# Side-chain swaps in a nanobody against a Brochothrix bacteriocin immunity protein

The target was a bacteriocin immunity protein from Brochothrix, possibly one domain of it.

Target sequence: MVNWYASGDERAKEAVKLISETIDTLSKNNHTPLITVLKEGYKELEKPTQSPALILSRLQLSISGCLMKNDIILSNESQKLLSQLSALSHIRYGS

Starting nanobody, numbered sequentially along the chain: QVQLQESGGGLVQAGGSLRLSCAASGNDFSTYYRGWYRQAPGKEREFVAAIWGRGVTDYADSVKGRFTISRDNAKNTVYLQMNSLKPEDTAVYYCASRYDKYWGQGTQVTVSS

Backbone model:
């Protein structure tokens, strides 16, 4: 369920949580490229040089590209978490 | 706020072992990332090991095969098991959470030859 957040910091905190949970559902043997993308998103959200909204938009593009390029097949749990992460990029909020 | 407390450092002979602990308190256990870094005198702080979530681990090349990071979520504690210690491992070891956003005060590890 997508929620309204009062600040970009709160959006980033929720995104970091979802990234961590998603990594828990993945296998190093089968999902290494996606794990790498998610780790980079995590690092950027925790030490941002851009707004969280911009970081999340770029992360969504990287995830989508990674899944297609590597023909990654995700479990239902992984798909649900990535959908929740994607939904954060559509939340409207002040700066 | 996240508060991190390292423990388990000390003096050990080369070839020996130590187990470091990093207990976290506060509201921010949900970040899942916990990392170990170290800083020797006159050098920059360097990465040692990290755990992402419950099982995704990363290690610096210099410690692979000798050090193992693990976590106990019930205790909100991350461990660094250090085996086959070398004098080059002598440093202050720091725990970090939320990537490198929060830091503990550090624990000294000294490996004598």
């Amino acid at each position: 369920m997508v929620n309204w957040y009062a600040s970009g910091d709160e959006r980033a905190k929720e995104a970091v949580k979802l990234i961590s949970e998603t990594i828990d559902t993945l296998s190093k043997n089968n999902h290494t490229p996606l794990i790498t993308v998610l780790k980079e998103g995590y690092k950027e959200l925790e030490k941002p040089t851009q707004s969280p909204a911009l970081i999340l938009s770029r992360l969504q593009l990287s995830i989508s590209g990674c899944l297609m390029k590597n023909d990654i097949i995700l479990s239902n749990e992984s798909q649900k978490l990535l959908s929740q992460l994607s939904a954060l990029s559509h939340i409207r909020y002040g700066s | 706020q996240v508060q991190l407390q390292e423990s388990g450092g000390g003096l050990v002979q080369a070839g020996g072992s130590l187990r470091l602990s990093c207990a976290a308190s506060g509201n921010d256990f949900s970040t899942y990332y916990r990392g170990w870094y170290r800083q020797a005198p006159g050098k920059e702080r360097e990465f040692v090991a990290a755990i992402w979530g419950r099982g995704v681990t990363d290690y610096a090349d210099s410690v692979k095969g000798r050090f193992t990071i693990s976590r106990d979520n019930a205790k909100n504690t991350v461990y660094l098991q250090m085996n086959s210690l070398k004098p080059e491992d002598t440093a202050v070891y720091y725990c970090a959470s939320r990537y490198d956003k929060y830091w503990g005060q550090g624990t000294q590890v000294t490996v004598s030859s």

All structures and binding changes described here were predicted by computation, not observed in experiments.

## Trial 1

Swapping Tyr32 to Phe in CDR1, with Val56 to Met and Asp58 to Glu in CDR2, reduced predicted binding. In the starting design, the initial template, Tyr32 grazed target Lys17 and Ser20, Val56 rested on target Ile23, and Asp58 formed a salt bridge with target Lys39. The variant could not be placed reliably, and no single swap could be blamed.

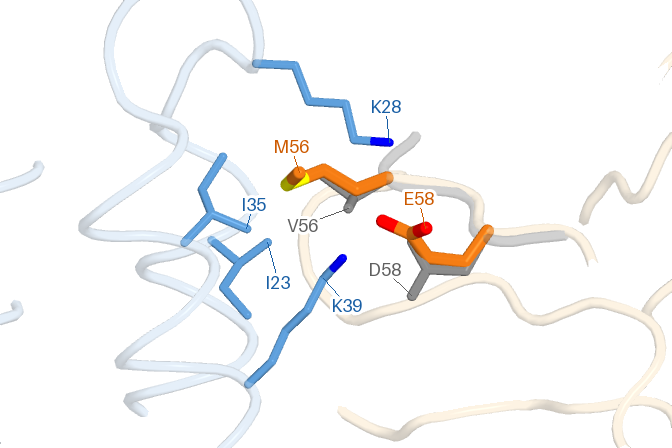
Val56 to Met and Asp58 to Glu, overlaid on the earlier pose near target Ile23, Lys28, Ile35 and Lys39, with old side chains gray, new ones orange and target residues blue. Here and below, any dashes link polar atoms that lie close in one sampled model; the discussion ignores those that don't recur across predictions.

## Trial 2

Asp100 to His in CDR3 greatly reduced predicted binding. The aspartate had lain against target Lys47 in a salt bridge. No dependable pose emerged, plausibly because a mostly neutral histidine could not replace that charge pairing.

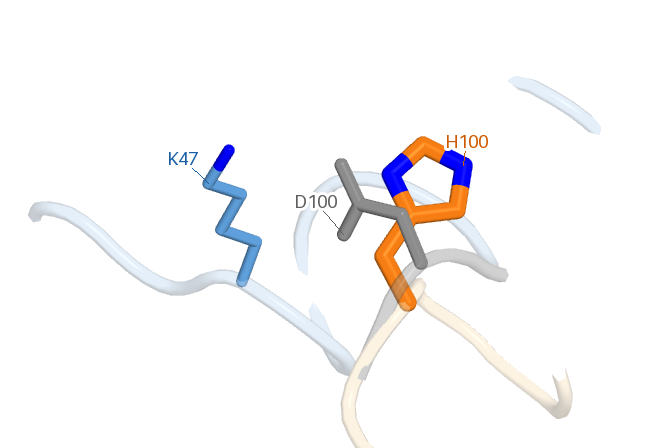
Asp100 to His, overlaid on the earlier pose beside target Lys47.

## Trial 3

With Arg98 to Tyr in CDR3, predicted binding was sharply reduced. Arginine had packed against target Glu46 and paired with its negative charge. The variant's placement was uncertain, but losing the positive charge offered a likely explanation.

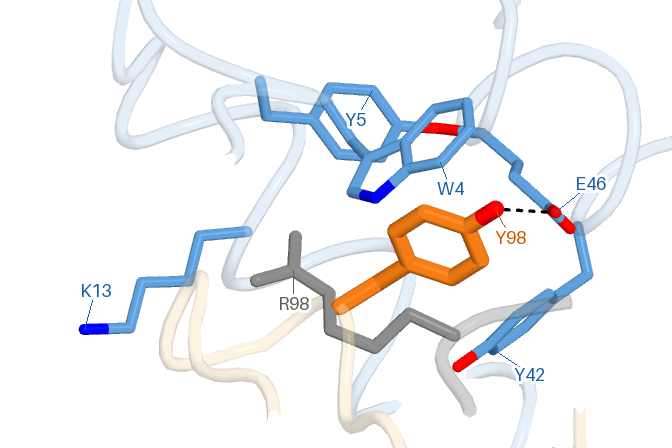
Arg98 to Tyr, with target Trp4, Tyr5, Lys13, Tyr42 and Glu46.

## Trial 4

Tyr33 to Ile in CDR1 caused a large reduction in predicted binding. The binder's tyrosine had leaned on target Tyr42. The model found no convincing arrangement, suggesting that a short, branched side chain was a poor substitute for the ring.

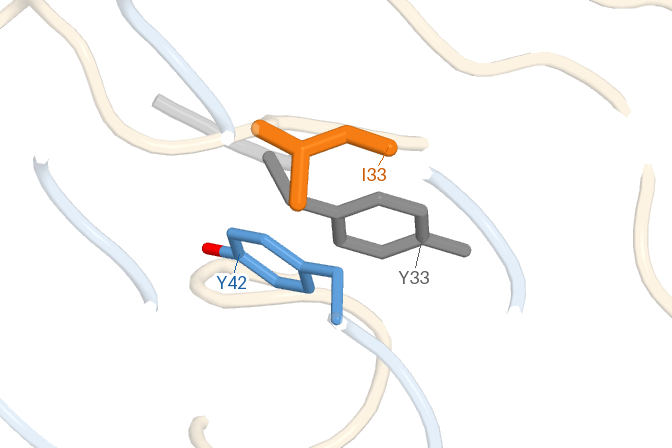
Tyr33 to Ile beside target Tyr42.

## Trial 5

Asp58 to Tyr in CDR2 strongly reduced predicted binding and left the pose unresolved. A bulky, neutral ring could not reproduce the salt bridge to target Lys39, which probably contributed.

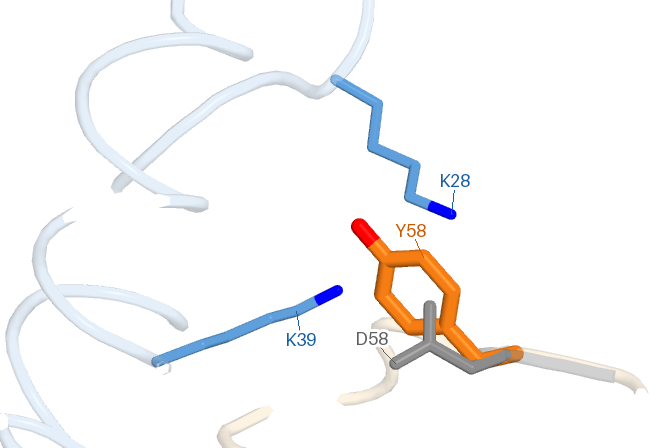
Asp58 to Tyr, overlaid on the earlier pose near target Lys28 and Lys39.

## Trial 6

Gly55 to Arg in CDR2 improved predicted binding. Glycine had made no lasting contact, whereas arginine hydrogen-bonded to the backbone of target Asp24 and Leu26. Its long side chain and multiple donors appeared well suited to reaching carbonyls where the target helix gave way to a loop. Binder Asp58 also gained a salt bridge to target Lys28. This variant became the template.

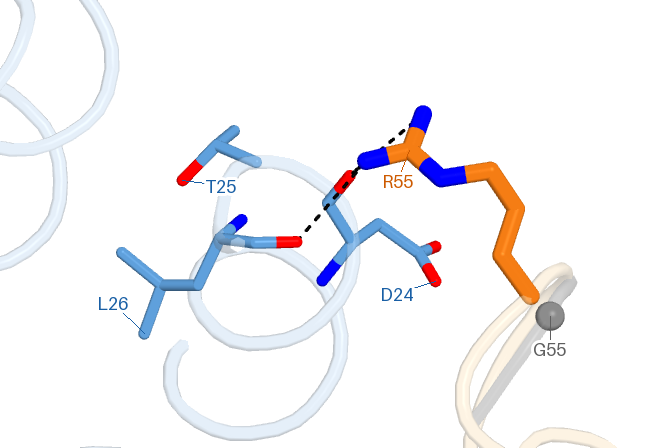
Gly55 to Arg, with target Asp24, Thr25 and Leu26.

## Trial 7

Combining Asp28 to Thr and Tyr33 to His in CDR1 with Arg55 to Pro in CDR2 greatly reduced predicted binding. Binder Asp28 had lacked a stable partner, but the other swaps replaced the ring against target Tyr42 and removed the new hydrogen bonds to the target backbone. Either change could have mattered, although no trustworthy pose was available.

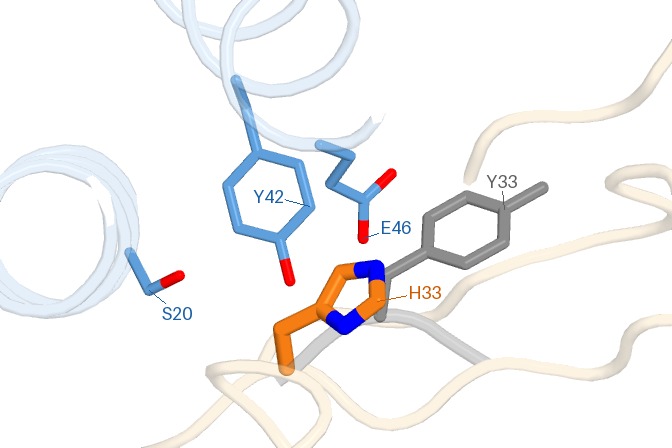
Tyr33 to His, with target Ser20, Tyr42 and Glu46.

## Trial 8

Predicted binding was improved by Asp28 to Thr in CDR1, Val56 to Tyr in CDR2 and Tyr99 to Leu in CDR3 together. Binder position 28 still had no regular contact. Tyr56 kept valine's packing against target Ile23, Lys28 and Ile35, extended it to Lys39, and added a backbone hydrogen bond to Asp24. The larger ring probably covered the isoleucines and the nonpolar stems of the lysines more fully. Leu99 retained contact with target Tyr42 and Lys43 and also reached Glu46.

Binder Tyr33, Trp52 and Arg55 gained backbone hydrogen bonds to target Tyr42, Ser20 and Asp24, respectively. Meanwhile, Trp52 lost its packing on Ile23, and binder Arg54 lost its packing and salt bridge with Asp24. All three swaps entered the template, their individual contributions unresolved.

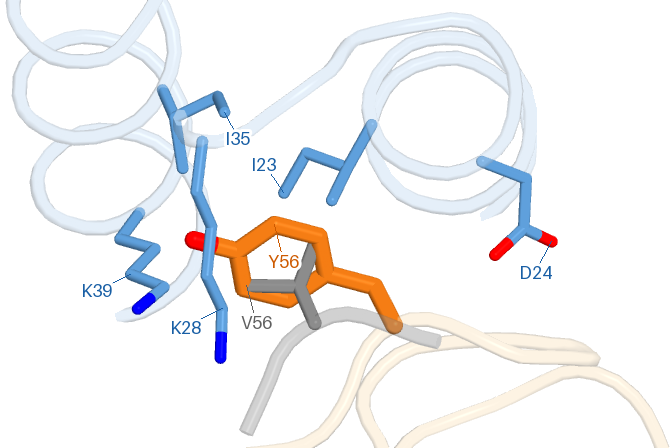
Val56 to Tyr, with target Ile23, Asp24, Lys28, Ile35 and Lys39.

## Trial 9

Trp52 to Glu in CDR2 severely reduced predicted binding. Besides its backbone bond to target Ser20, tryptophan had packed against Lys39, Tyr42 and Lys43. Glutamate gave no credible pose despite the nearby lysines, suggesting that this site needed a broad nonpolar surface more than an opposite charge.

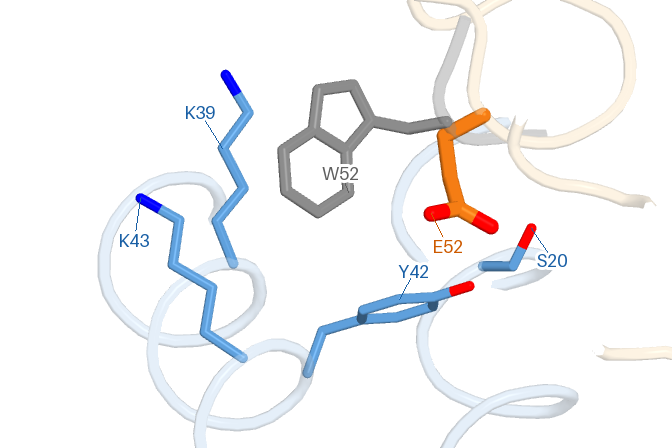
Trp52 to Glu, overlaid on the earlier pose near target Ser20, Lys39, Tyr42 and Lys43.

## Trial 10

After Tyr33 to Trp in CDR1, predicted binding was reduced. Close packing and a backbone hydrogen bond with target Tyr42 gave way to a glancing contact, while binder Trp52 traded target Lys43 for Ile23. Together with the isoleucine result, this suggested a need for tyrosine's particular shape.

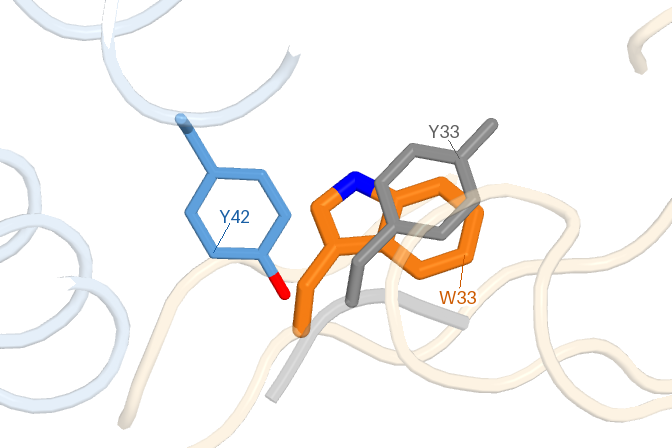
Tyr33 to Trp beside target Tyr42.

## Trial 11

Three CDR2 swaps, Arg54 to Lys, Arg55 to Ile and Tyr56 to Val, reduced predicted binding. Lys54 kept the backbone bond to target Asp24 and added packing there. Ile55, however, lost arginine's hydrogen bonds and only brushed Asp24 and Ser27, and Val56 retained only Ile23. The losses at binder positions 55 and 56 were the likelier causes, though neither was isolated.

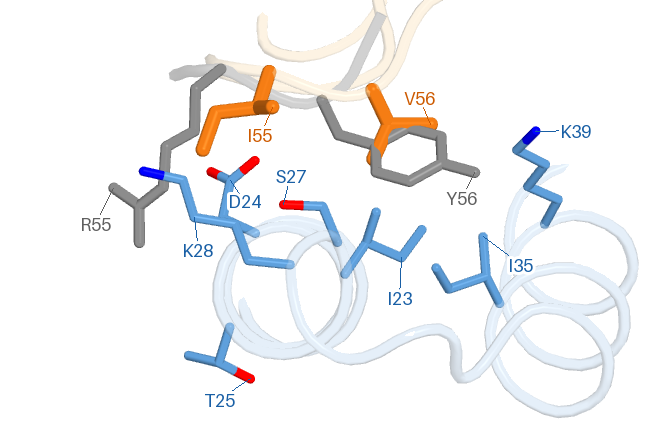
Tyr56 to Val and Arg55 to Ile, with target residues including Ile23, Asp24, Ser27 and Lys39.

## Trial 12

Tyr32 to Ile in CDR1, Trp52 to Phe in CDR2 and Asp100 to Trp in CDR3 together greatly reduced predicted binding. They replaced a ring resting on target Lys17, shrank the one against Lys39, Tyr42 and Lys43, and removed the charge paired with Lys47. The pose was indeterminate, although losing Asp100 alone had already proved costly.

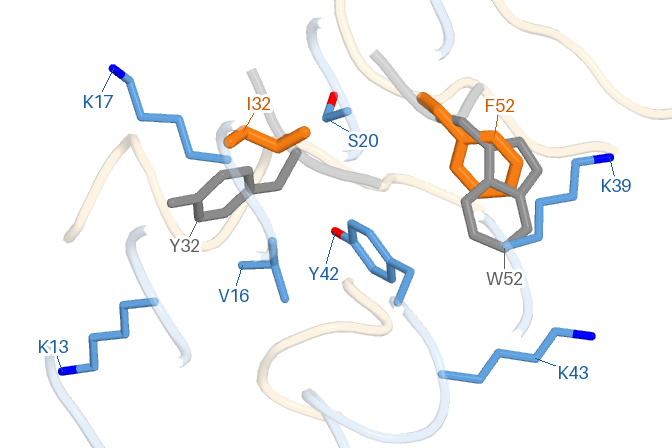
Trp52 to Phe and Tyr32 to Ile, overlaid on the earlier pose near target residues including Lys17, Ser20, Lys39 and Tyr42.

## Trial 13

Tyr32 to Thr in CDR1 left predicted binding essentially unchanged. Packing on target Lys17 gave way to faint contacts with Lys17, Ser20 and Tyr42, and binder Trp52 exchanged target Lys43 for Ile23. The ring appeared dispensable in this template, but the swap was not kept.

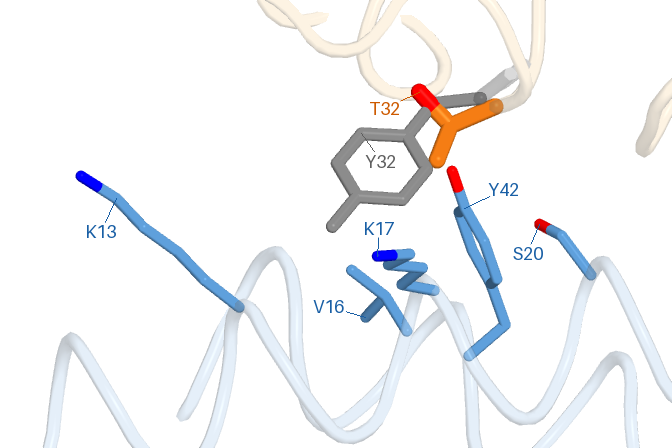
Tyr32 to Thr, with target Lys13, Val16, Lys17, Ser20 and Tyr42.

## Trial 14

A steep reduction in predicted binding followed Asp58 to Asn in CDR2. No reliable complex was obtained. Because asparagine nearly matches aspartate in shape but is neutral, the result pointed to the salt bridge with target Lys39 as the important feature.

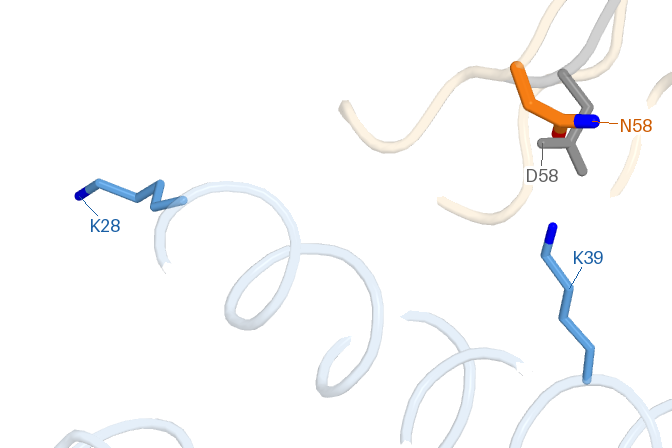
Asp58 to Asn, with target Lys28 and Lys39.

## Trial 15

Ser30 to Gly in CDR1 improved predicted binding. Serine had no persistent contact, glycine only skimmed target Tyr42 and Glu46, and binder Trp52 lost its packing on target Lys43. These contacts did not explain the gain, though glycine may have let the loop settle more comfortably. The swap joined the template.

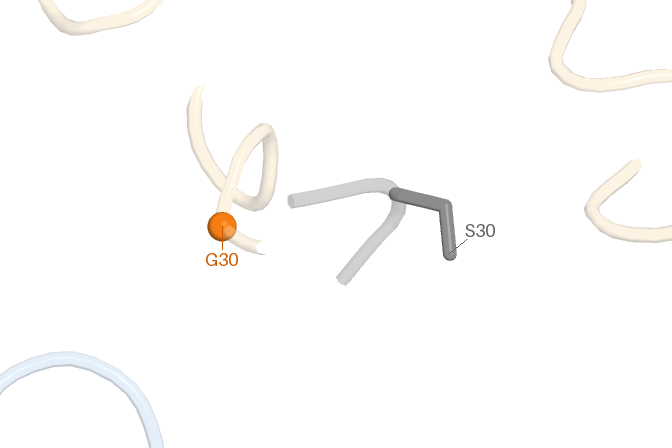
Ser30 to Gly, with the old binder overlaid on the new pose and no target residue near enough to draw.

## Trial 16

Phe29 to Asp and Arg34 to Met in CDR1, with Arg54 to Lys in CDR2, improved predicted binding. Position 29 gave up its packing on target Lys13, position 34 remained without a stable contact, and Lys54 preserved the backbone bond to target Asp24. The gains lay elsewhere: binder Tyr32 packed against target Tyr42, Trp52 regained Ile23, and binder Lys101 formed a salt bridge with Glu46. The benefit may therefore have been indirect, and could not be assigned to one swap. All three were carried forward.

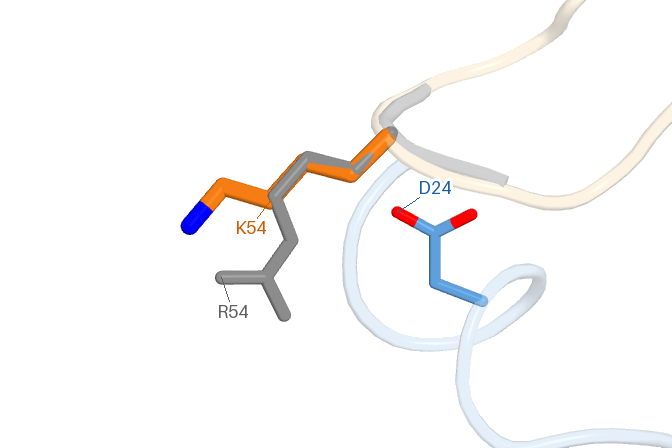
Arg54 to Lys beside target Asp24.

## Trial 17

With Trp52 to Tyr in CDR2, predicted binding was reduced. Tyrosine kept the backbone bond to target Ser20 and the packing on Lys39, but lost Ile23 and Tyr42. A single ring seemed too small to span the two target helices.

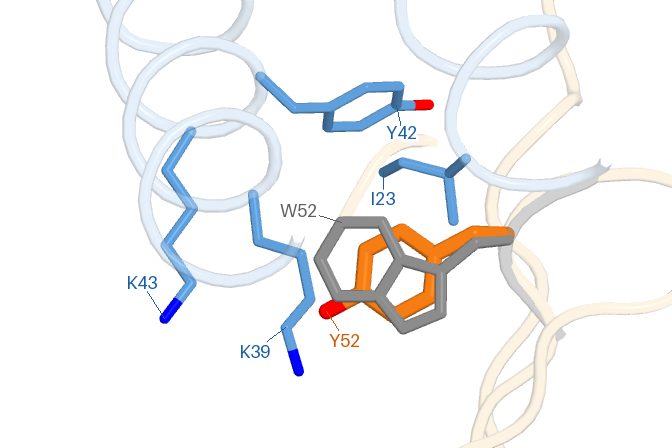
Trp52 to Tyr, with target Ile23, Lys39, Tyr42 and Lys43.

## Trial 18

Predicted binding was about unchanged by Leu99 to Tyr, a reversion in CDR3. Leucine had packed against target Tyr42, Lys43 and Glu46, whereas tyrosine packed only on Lys43 and hydrogen-bonded to it. Binder Lys101 lost its hydrogen bond and salt bridge with Glu46. The new bond may have offset these losses, and the template kept leucine.

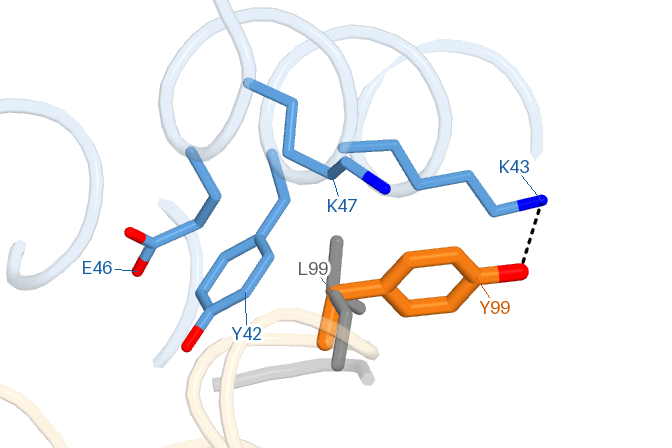
Leu99 to Tyr, with target Tyr42, Lys43, Glu46 and Lys47.

## Trial 19

Lys54 to Tyr and Tyr56 to Trp in CDR2, with Asp100 to Tyr in CDR3, greatly reduced predicted binding. The first two residues had bonded to target Asp24 through their backbones, with Tyr56 also covering the patch around Ile23 and Ile35. No firm pose resulted. Crowding was possible, but the salt bridge to target Lys47 had again been removed.

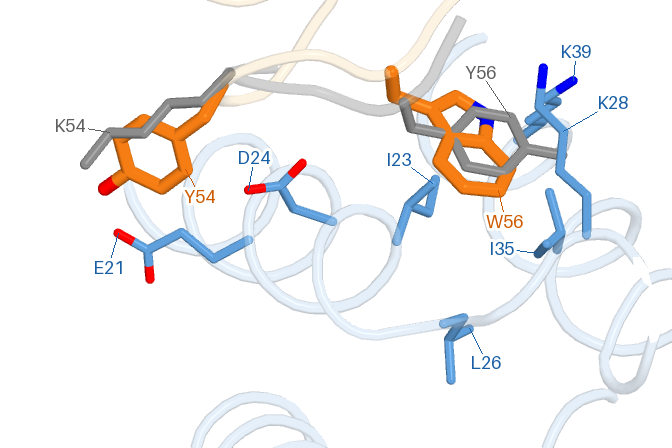
Tyr56 to Trp and Lys54 to Tyr, with target residues including Ile23, Asp24, Ile35 and Lys39.

## The final design and what the predictions favored

The best design was the template from trial 16, with a confidently modelled interface and greatly improved predicted binding over the start. It carried Asp28 to Thr, Phe29 to Asp, Ser30 to Gly, Arg34 to Met, Arg54 to Lys, Gly55 to Arg, Val56 to Tyr and Tyr99 to Leu.

Final sequence: QVQLQESGGGLVQAGGSLRLSCAASGNTDGTYYMGWYRQAPGKEREFVAAIWGKRYTDYADSVKGRFTISRDNAKNTVYLQMNSLKPEDTAVYYCASRLDKYWGQGTQVTVSS

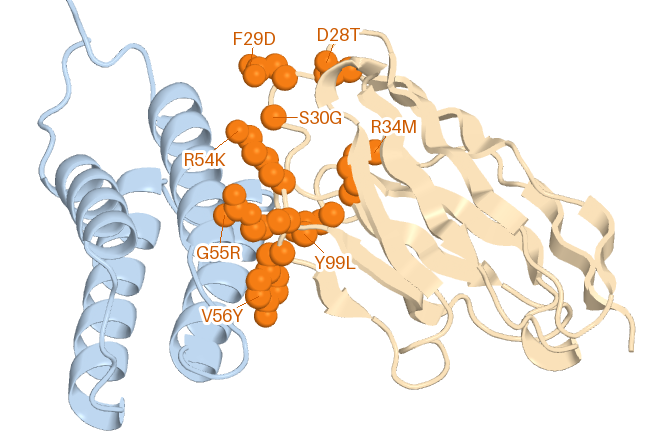
The final complex, with the target pale blue, the binder pale orange and side chains differing from the start as orange spheres.

The predictions favored an aromatic core flanked by complementary charges. Binder Trp52 spanned target Ile23, Lys39 and Tyr42, and binder Tyr33 lay against Tyr42. Binder Tyr56, supported only by combined swaps, covered target Ile23, Lys28, Ile35 and Lys39, while Arg55 donated a hydrogen bond to the backbone of target Asp24. Around this core, the model preferred aspartates at binder positions 58 and 100, facing target Lys39 and Lys47, and arginine at 98, facing Glu46.

Binder position 30 did better with glycine, 32 tolerated threonine, and 99 accepted leucine or tyrosine. The predictions argued against neutralizing binder Asp58, Arg98 or Asp100, shrinking Trp52, or replacing Tyr33 with either a branched side chain or a larger ring.